Antibody Fv variants against ribosome hibernation promoting factor

The target was ribosome hibernation promoting factor from Planctomycetota, possibly a single domain of the protein. The binding site covered one face of a helix, the loop and strand following it, and part of a second helix.

Target sequence: MSARHGTLSETTQSKIHAKVEKLTRFFDRVKAIDVTVDLEHRDAPSVDIRVLAESKNDFVASEKAEELLTAVDAVIHKLEQQMRKHKEKIQDRHRSPGSRQPDSPDISEEASL

Starting Fv: VH: QVQLQESGPGLVKPSETLSLTCTVSGFSIFGGLWHWVRQAPGKGLEWLGVIDDEGRNAYNTPFTSRLTISVDTSKNQFSLKLSSVTAADTAVYYCAYLSLFQNTHWGQGTLVTVSS VL: EIVLTQSPDFQSVTPKEKVTITCRASLSEGSNLHWYQQKPDQSPKLLIKHASTLVSGIPSRFSGSGSGTDFTLTINSLEAEDAATYYCQQLDKFPLTFGQGTKLEIK

Co-folded model of the target and the binder:
Amino acid sequence: MSARHGTLSETTQSKIHAKVEKLTRFFDRVKAIDVTVDLEHRDAPSVDIRVLAESKNDFVASEKAEELLTAVDAVIHKLEQQMRKHKEKIQDRHRSPGSRQPDSPDISEEASL
Amino acid sequence: QVQLQESGPGLVKPSETLSLTCTVSGFSIFGGLWHWVRQAPGKGLEWLGVIDDEGRNAYNTPFTSRLTISVDTSKNQFSLKLSSVTAADTAVYYCAYLSLFQNTHWGQGTLVTVSS
Amino acid sequence: EIVLTQSPDFQSVTPKEKVTITCRASLSEGSNLHWYQQKPDQSPKLLIKHASTLVSGIPSRFSGSGSGTDFTLTINSLEAEDAATYYCQQLDKFPLTFGQGTKLEIK
């Protein structure tokens, strides 16, 4: 976590980390979570969060709000929506039995577990 | 200065419900993931489940039919109920805050004995 | 479910020697692995987070390495106070799991 144009107390940093840690329940393989806080405008702090996954699927969101933790909650909501949509897309690929539509002909021969 | 403390009865009869509460102090339960872990005497650590401040949870597979984890944000507490207990459920029960990138915080543990 | 297998189960060690404990995961878990020390009648104490990051306040003789399926905890010069049981824990996928433990004793 980093802060621009100011500093965050250890208590505030811990609150942000705890909120961000909730994203892990929607698992892609999380490699890192990068949080950047910009305090240049004290009445509208901005928050950028990047979730780095090992599968090269990165999730990013940003938001401004009158309160820092409100901005954090808004960013987390955006990230949850992105991660949920990604998980559903992967699950739909595995859970489309009985589809009658033709598949792409460009498929690898080798299957692995 | 985060502290977690387990509380509840140390003796439970077979077939009854084991009930524990974790009180969190020095840190707000809002915005976190809160875990229960147990350790049978002389054995290893076993993860039971997790809950967030919104009440969303996940349970370890053997416990899905017997385990309930709940949260009370107004009291800064989360709780465990394990129904239909047997002697195999005798263990030290820990509440914990487990994090990938931050430090972890554990309660001191409470022994719960299942005996007639 | 990711199964963690530690090696060895038990080791008796002379002070000042180097100790190596391994943890092998049944499925790749990236770097989402912690190492704990547990002494009798105490809760687990975090030593190494995220495979290799030394926790503040833990002596520098402890180090962690590895990723994927193979992880190592190293104690470079064993002290008497390091007699304990050591556990690895994966935090990559629910259910969270622990290794079976490695008990270290001092000769």
């Amino acid at each position: 976590m980093s802060a621009r144009h100011g500093t965050l107390s250890e208590t505030t940093q811990s609150k942000i980390h705890a909120k961000v840690e909730k994203l892990t329940r929607f698992f892609d393989r999380v490699k890192a979570i990068d949080v950047t806080v910009d305090l240049e405008h004290r009445d509208a702090p901005s928050v950028d969060i990047r979730v780095l996954a090992e599968s090269k699927n990165d999730f990013v969101a940003s938001e401004k709000a009158e309160e820092l933790l409100t901005a954090v909650d808004a960013v987390i909501h955006k990230l949850e929506q992105q991660m949920r949509k990604h998980k559903e897309k992967i699950q739909d690929r595995h859970r489309s039995p009985g589809s009658r539509q033709p598949d792409s002909p460009d498929i690898s021969e080798e299957a692995s577990l | 200065q985060v502290q977690l403390q387990e509380s509840g009865p140390g003796l439970v009869k077979p077939s009854e419900t084991l009930s524990l509460t974790c009180t969190v102090s020095g840190f707000s339960i809002f915005g976190g993931l809160w875990h229960w872990v147990r350790q049978a005497p002389g054995k290893g650590l076993e993860w039971l489940g997790v809950i967030d401040d919104e009440g969303r949870n996940a349970y370890n597979t053997p416990f899905t039919s017997r385990l309930t984890i709940s949260v009370d944000t107004s009291k800064n507490q989360f709780s465990l109920k394990l129904s239909s207990v047997t002697a195999a459920d005798t263990a030290v029960y820990y509440c914990a805050y487990l994090s990938l990138f931050q430090n972890t915080h554990w309660g001191q543990g409470t022994l719960v004995t299942v005996s007639s | 479910e990711i199964v963690l297998t530690q090696s060895p189960d038990f080791q008796s060690v002379t002070p000042k020697e180097k100790v190596t404990i391994t943890c092998r995961a049944s499925l790749s878990e990236g770097s989402n692995l912690h190492w704990y020390q547990q002494k009798p009648d105490q809760s687990p104490k975090l030593l190494i987070k995220h495979a290799s990051t030394l926790v503040s306040g833990i002596p520098s003789r402890f180090s962690g390495s590895g990723s994927g399926t193979d992880f190592t905890l190293t104690i470079n010069s064993l002290e008497a106070e390091d007699a304990a049981t050591y556990y690895c824990q994966q935090l990559d996928k629910f259910p969270l799991t622990f290794g079976q433990g490695t008990k270290l004793e001092i000769k």

All structures and effects described here were computed, and none was measured experimentally. Antibody residues are marked HC (heavy chain) or LC (light chain) and numbered sequentially along each chain; unmarked residues belong to the target.

In the starting model, HC Asp53 and HC Glu54 formed salt bridges with Lys22, HC Asp52 with Arg25, and HC Arg56 with Glu80. CDR-H3 reached from Glu21 to the strand, while LC Asp92 paired with Arg29 in the loop. Each round was made from, and compared with, the best design so far, called the parent sequence.

Round 1, HC F27Y/L33Y with LC K93D, ranked worse. In CDR-H1, HC Phe27 had rested on Ser14 and Ala18, and HC Leu33 on Lys22, while LC Lys93 had no stable partner. The variant could not be placed reliably, so crowding of the helix by tyrosine was only one possible cause.

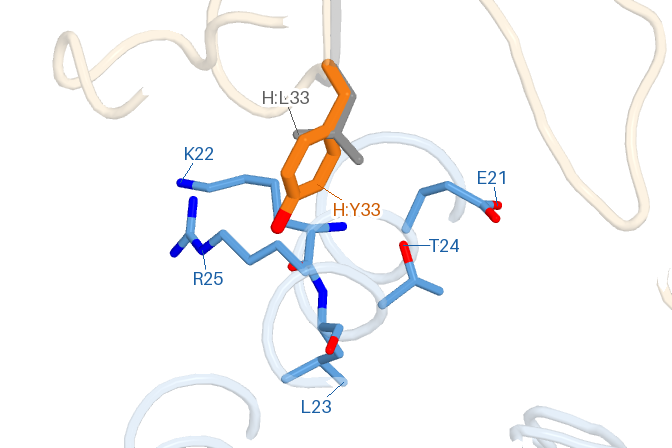
HC L33Y overlaid on the parent pose near target Glu21, Lys22 and Arg25, with the old side chain gray, the new one orange and target residues blue. Dashes in these pictures mark polar contacts in a single prediction; only those that persist from model to model count as bonds in the text.

In round 2, LC N32W/F94Y ranked better and became the parent sequence. LC Asn32 in CDR-L1 had only grazed Arg29 and Val30, whereas tryptophan hydrogen-bonded to the Val30 backbone. LC Tyr94 in CDR-L3 kept an aromatic ring against Arg25. Elsewhere, HC Phe101 gained Glu21 and lost Ala32, and HC Gln102 reached Ser14. The new backbone bond may have helped, although neither substitution was tested alone.

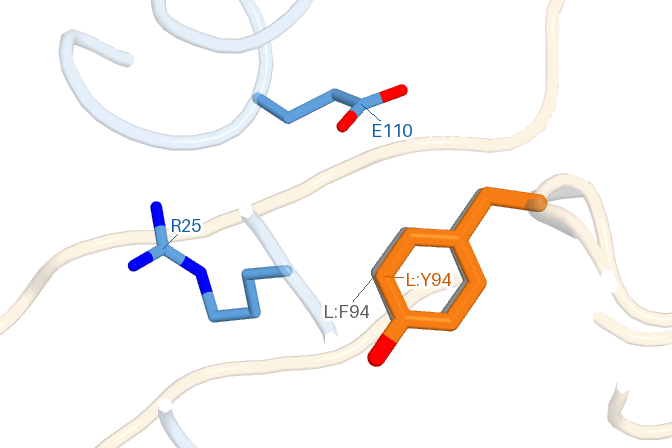
LC F94Y near target Arg25 and Glu110, with the old binder overlaid on the new pose.

Round 3 combined HC R56W with LC D92Y and ranked about level, leaving the parent sequence in place. HC Arg56 in CDR-H2 had paired with Glu80 but sat near the positive charges of Lys22, Arg25 and Arg84; tryptophan lay against Arg25 and Ile107. LC Tyr92 still touched Arg29 but exchanged that salt bridge for a hydrogen bond to target Glu54. Reduced repulsion and new contacts may have offset the lost charge pairs.

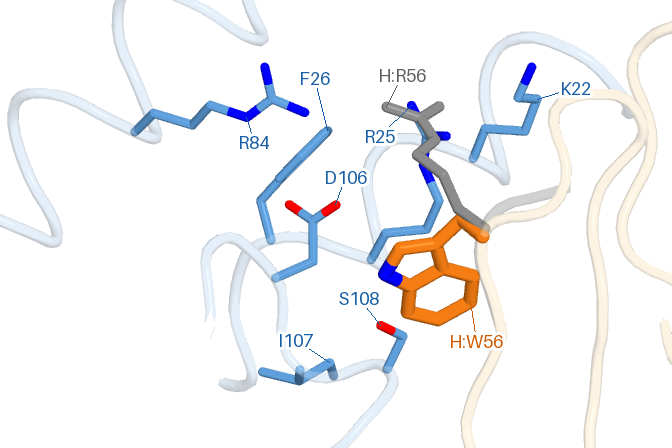
HC R56W among target Lys22, Arg25, Arg84 and Ile107.

HC R56E/A58K/S99L, in round 4, ranked far worse. It reversed the charge facing Glu80, put lysine at a position without steady contacts, and removed the HC Ser99 hydroxyl beside Glu21. No dependable pose emerged, but repulsion from Glu80 or excess bulk in CDR-H3 could have contributed.

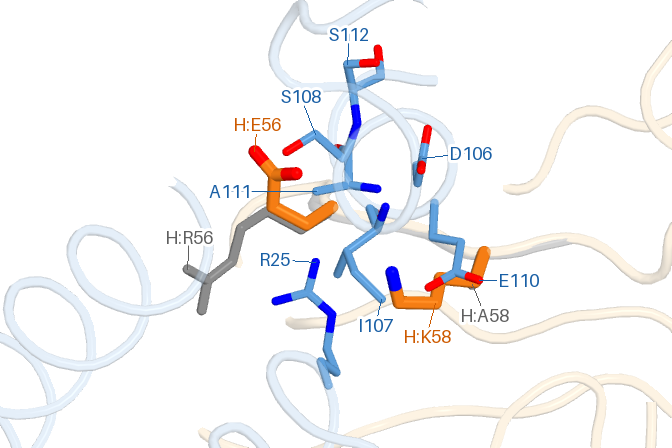
HC R56E/A58K overlaid on the parent pose near target Arg25, Ile107 and Glu110.

Round 5 tried HC R56S/F101N, which also ranked far worse. Serine was presumably too short to reach Glu80, and asparagine lacked the ring that HC Phe101 had laid against Glu21 and Ile33. Either loss might have mattered, though the variant's own contacts were uncertain.

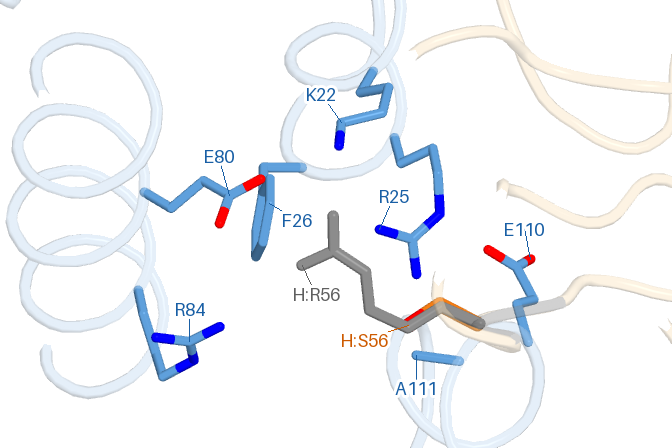
HC R56S overlaid on the parent pose near target Arg25, Glu80 and Arg84.

With HC F27Q/Y59L/L98Y, round 6 ranked far worse and gave no reliable complex. HC Phe27 had covered Ser14, Lys15 and Ala18, whereas HC Leu98 only brushed Glu21 and HC Tyr59 had no lasting contact. Lost aromatic packing and altered loop support were both plausible causes.

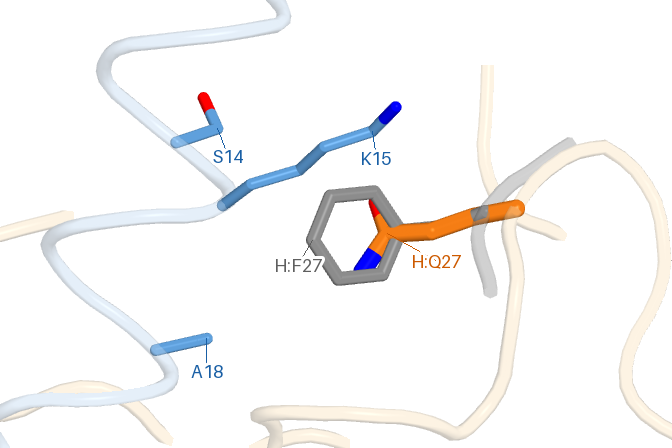
HC F27Q overlaid on the parent pose beside target Ser14, Lys15 and Ala18.

Round 7, HC N57D/A58G/S99A, ranked better and was carried forward. The pose shifted. HC Asn57 had skimmed Glu109 and Glu110, but HC Asp57 made a backbone hydrogen bond to Arg25, as did HC Arg56. HC Val50 also settled against Arg25, with HC Gly58 just in reach. HC Ala99 rested on Glu21 where serine had hydrogen-bonded, and HC Gln102 left Ser14. Together, the substitutions seemed to fit CDR-H2 more closely around Arg25.

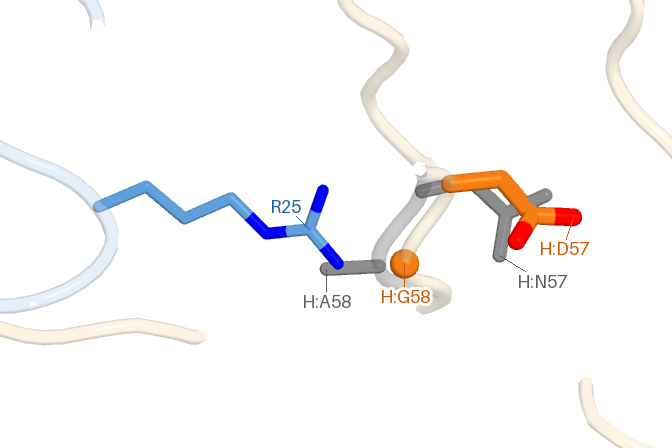
HC N57D/A58G beside target Arg25, with the old binder overlaid on the new pose.

In round 8, HC G32R/L33W/F101S ranked far worse. HC Gly32 had shared a backbone hydrogen bond with Ala18, HC Leu33 had touched Glu21 and Lys22, and HC Phe101 had spanned Glu21, Thr24 and Ile33. The new pose was uncertain; added bulk against the helix and loss of the CDR-H3 ring may both have hurt.

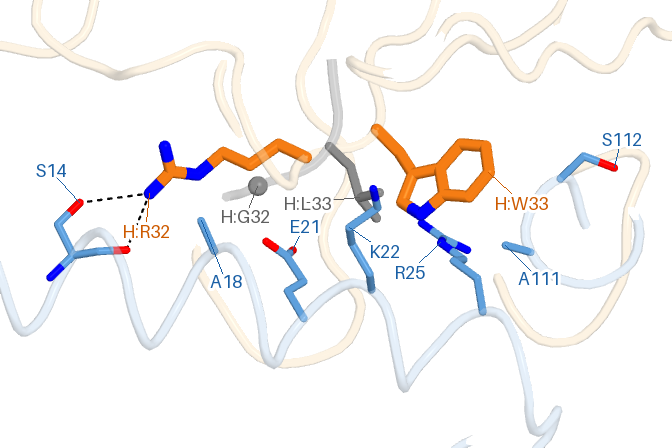
HC G32R/L33W near target Ala18, Glu21, Lys22 and Arg25.

Round 9 brought HC L33Y/R56F together with LC K93Y and ranked far worse. Aromatic rings replaced the leucine against the helix, the arginine paired with Glu80, and the lysine lying on Asp28. Without a trustworthy model of the complex, their effects could not be separated.

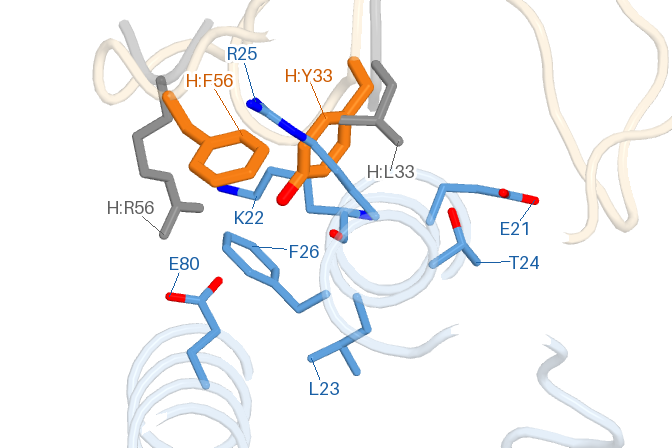
HC L33Y/R56F overlaid on the parent pose near target Lys22, Arg25, Phe26 and Glu80.

HC R56Y with LC K93S ranked worse in round 10. The tyrosine leaned on Arg25 and hydrogen-bonded to Arg84, giving up arginine's contacts with Phe26 and Glu80. LC Ser93 stayed on Asp28 and added a hydrogen bond. However, Arg25 lost HC Val50 and its bonds to the CDR-H2 backbone, and these losses may have outweighed the gains.

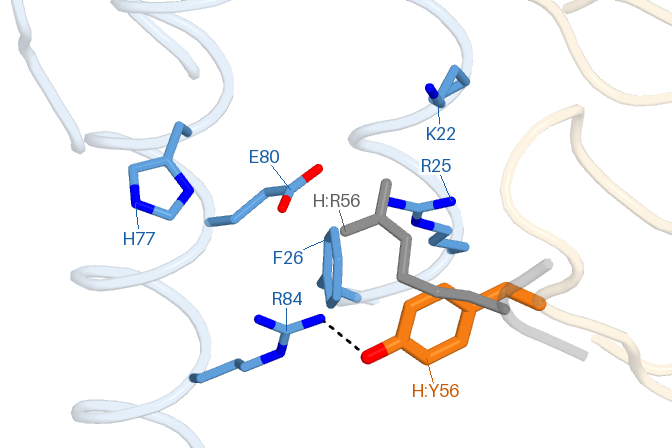
HC R56Y among target Arg25, Phe26, Glu80 and Arg84.

Round 11, HC G31D with LC L27Q, ranked far worse and yielded no credible pose. HC Gly31 had been in marginal contact with Ala18, Lys19 and Lys22, and LC Leu27 with Arg29. Such light contacts did not explain the drop, although CDR-H1 may have needed glycine's backbone freedom.

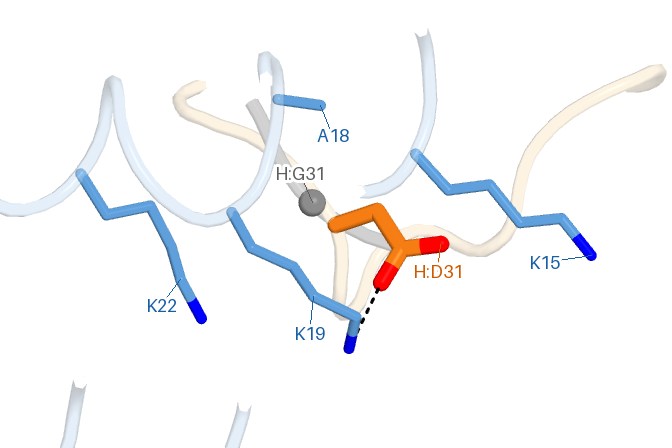
HC G31D near target Lys15, Ala18, Lys19 and Lys22.

The round 12 pair, HC R56S/A99V, ranked far worse. It removed the partner of Glu80 and Phe26 and put a branched side chain where alanine had fitted against Glu21. The variant's placement was unresolved, so crowding there remained an inference.

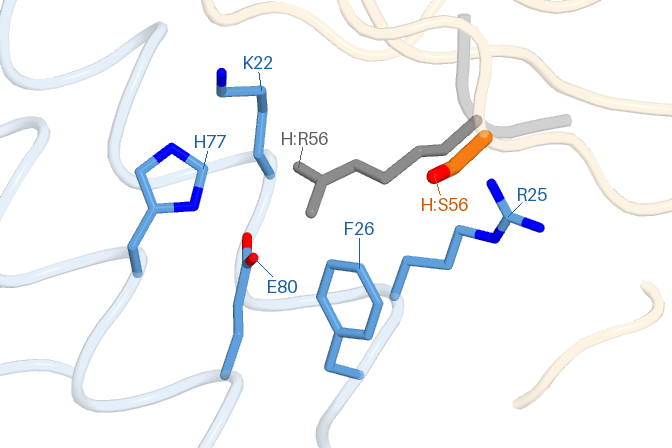
HC R56S overlaid on the parent pose near target Arg25, Phe26 and Glu80.

In round 13, HC D57N/L100V ranked far worse. Both positions kept their contacts, HC Asn57 with Arg25 and HC Val100 with Glu21 and Thr24. Packing was lost elsewhere: HC Leu33 on Glu21, HC Val50 on Arg25 and HC Asp52 on Lys22. Despite gains at Ser14 and Val30, this suggested a looser fit on the helix, perhaps from the lost negative charge or the shorter side chain.

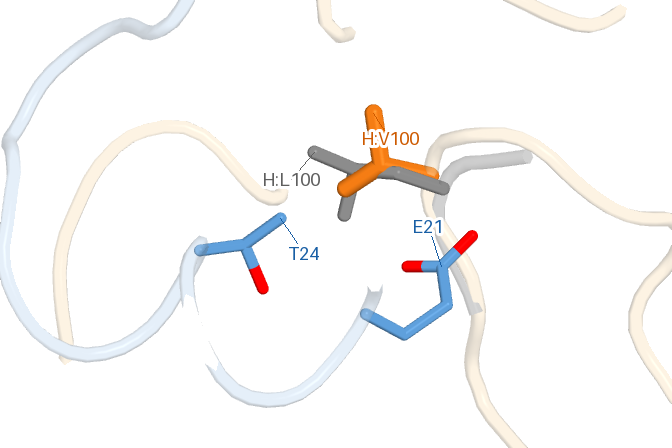
HC L100V beside target Glu21 and Thr24.

Round 14 paired HC G32N with LC K93R and ranked far worse. Asparagine may have distorted the backbone through which HC Gly32 bonded to Ala18, while arginine kept the charge beside Asp28 but changed its shape. No reliable pose was available to check either idea.

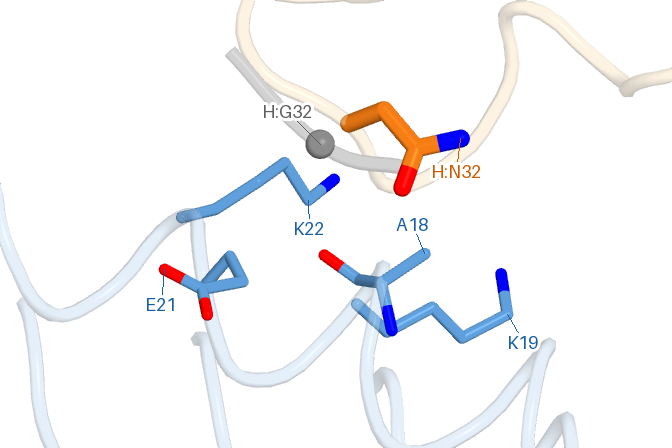
HC G32N overlaid on the parent pose near target Ala18, Lys19, Glu21 and Lys22.

HC E54D/L100Y, in round 15, ranked far worse. The shorter HC Asp54 kept the Lys22 salt bridge but lost the hydrogen bond to His77. HC Tyr100 retained leucine's contacts with Glu21 and Thr24, and HC Arg56 came near the like-charged Arg84. These modest changes only partly accounted for so large a fall.

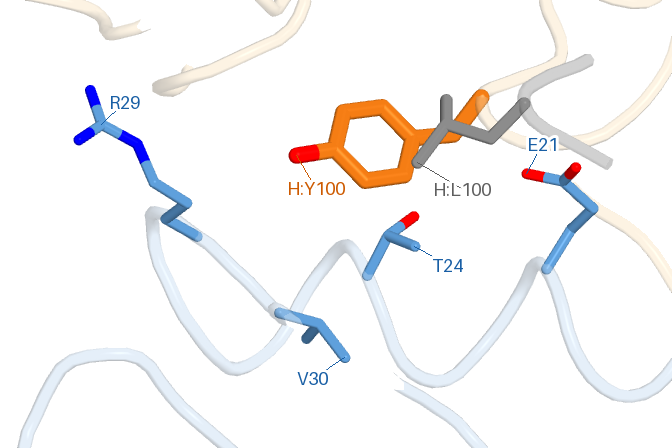
HC L100Y near target Glu21, Thr24, Arg29 and Val30.

Round 16, LC L27Q/E29V/Y94Q, ranked far worse, and its pose was uncertain. LC Leu27 and LC Glu29 had only skirted Arg29, while LC Tyr94 had lain against Arg25. Losing that ring, or the negative charge near Arg29, could have been responsible.

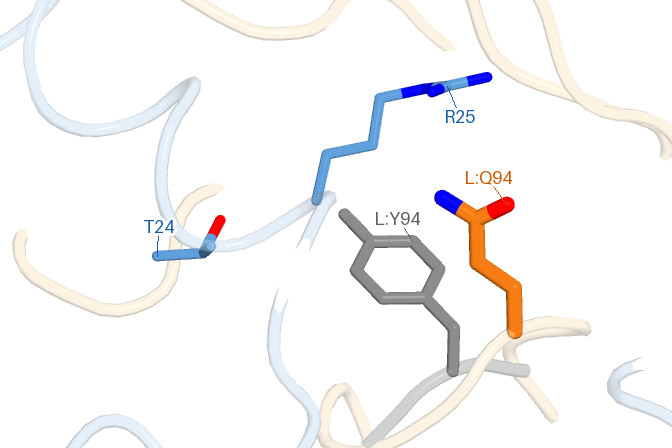
LC Y94Q beside target Thr24 and Arg25.

In round 17, LC W32N/D92S ranked better and was kept. The restored LC Asn32 bonded to the Val30 backbone as tryptophan had. LC Ser92 preserved the backbone bond and packing with Arg29, whose salt bridge to aspartate was already absent in the parent sequence. HC Phe101 gained Val30, Lys31 and Ala32, while HC Leu33 lost Glu21 and LC Ser28 lost its bond to Arg29. The smaller side chains may have let CDR-H3 settle onto the strand.

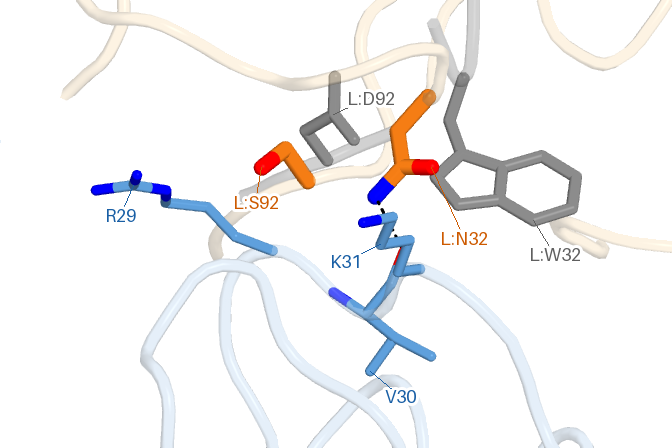
LC W32N/D92S beside target Arg29, Val30 and Lys31.

The round 17 design was the best overall and ranked far better than the start, with a confidently predicted interface. Its net substitutions were HC N57D/A58G/S99A and LC D92S/F94Y.

Final Fv: VH: QVQLQESGPGLVKPSETLSLTCTVSGFSIFGGLWHWVRQAPGKGLEWLGVIDDEGRDGYNTPFTSRLTISVDTSKNQFSLKLSSVTAADTAVYYCAYLALFQNTHWGQGTLVTVSS VL: EIVLTQSPDFQSVTPKEKVTITCRASLSEGSNLHWYQQKPDQSPKLLIKHASTLVSGIPSRFSGSGSGTDFTLTINSLEAEDAATYYCQQLSKYPLTFGQGTKLEIK

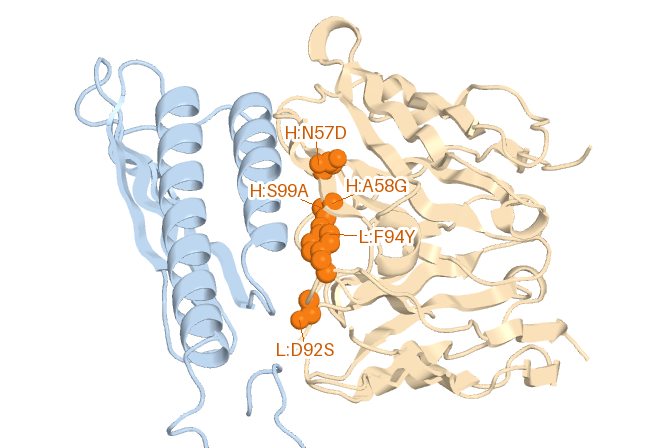
The final complex, with the target pale blue, the binder pale orange and side chains that differ from the start as orange spheres.

Overall, the predictions favored a binder that surrounded the target's Lys22 and Arg25 with acidic residues at HC 52, 53, 54 and 57, aliphatic packing from HC Leu33 and HC Val50, and an aromatic ring at LC 94. Arginine at HC 56 linked Phe26 and Glu80; of the variants replacing it, only the one with tryptophan held level. The preferred CDR-H3 had a small residue at HC 99 against Glu21, leucine at HC 100 on Thr24, and phenylalanine at HC 101 across Val30 to Ile33. At Arg29 and Val30, small polar residues at LC 92 and LC 32 sufficed for bonds to the target backbone.

Because substitutions always came in groups, the cautions were tentative. The predictions disfavored variants that replaced the glycines at HC 31 and 32, put bulky residues at HC 33 or 99, altered HC Phe27 or HC Leu100, or removed the rings at HC 101 and LC 94.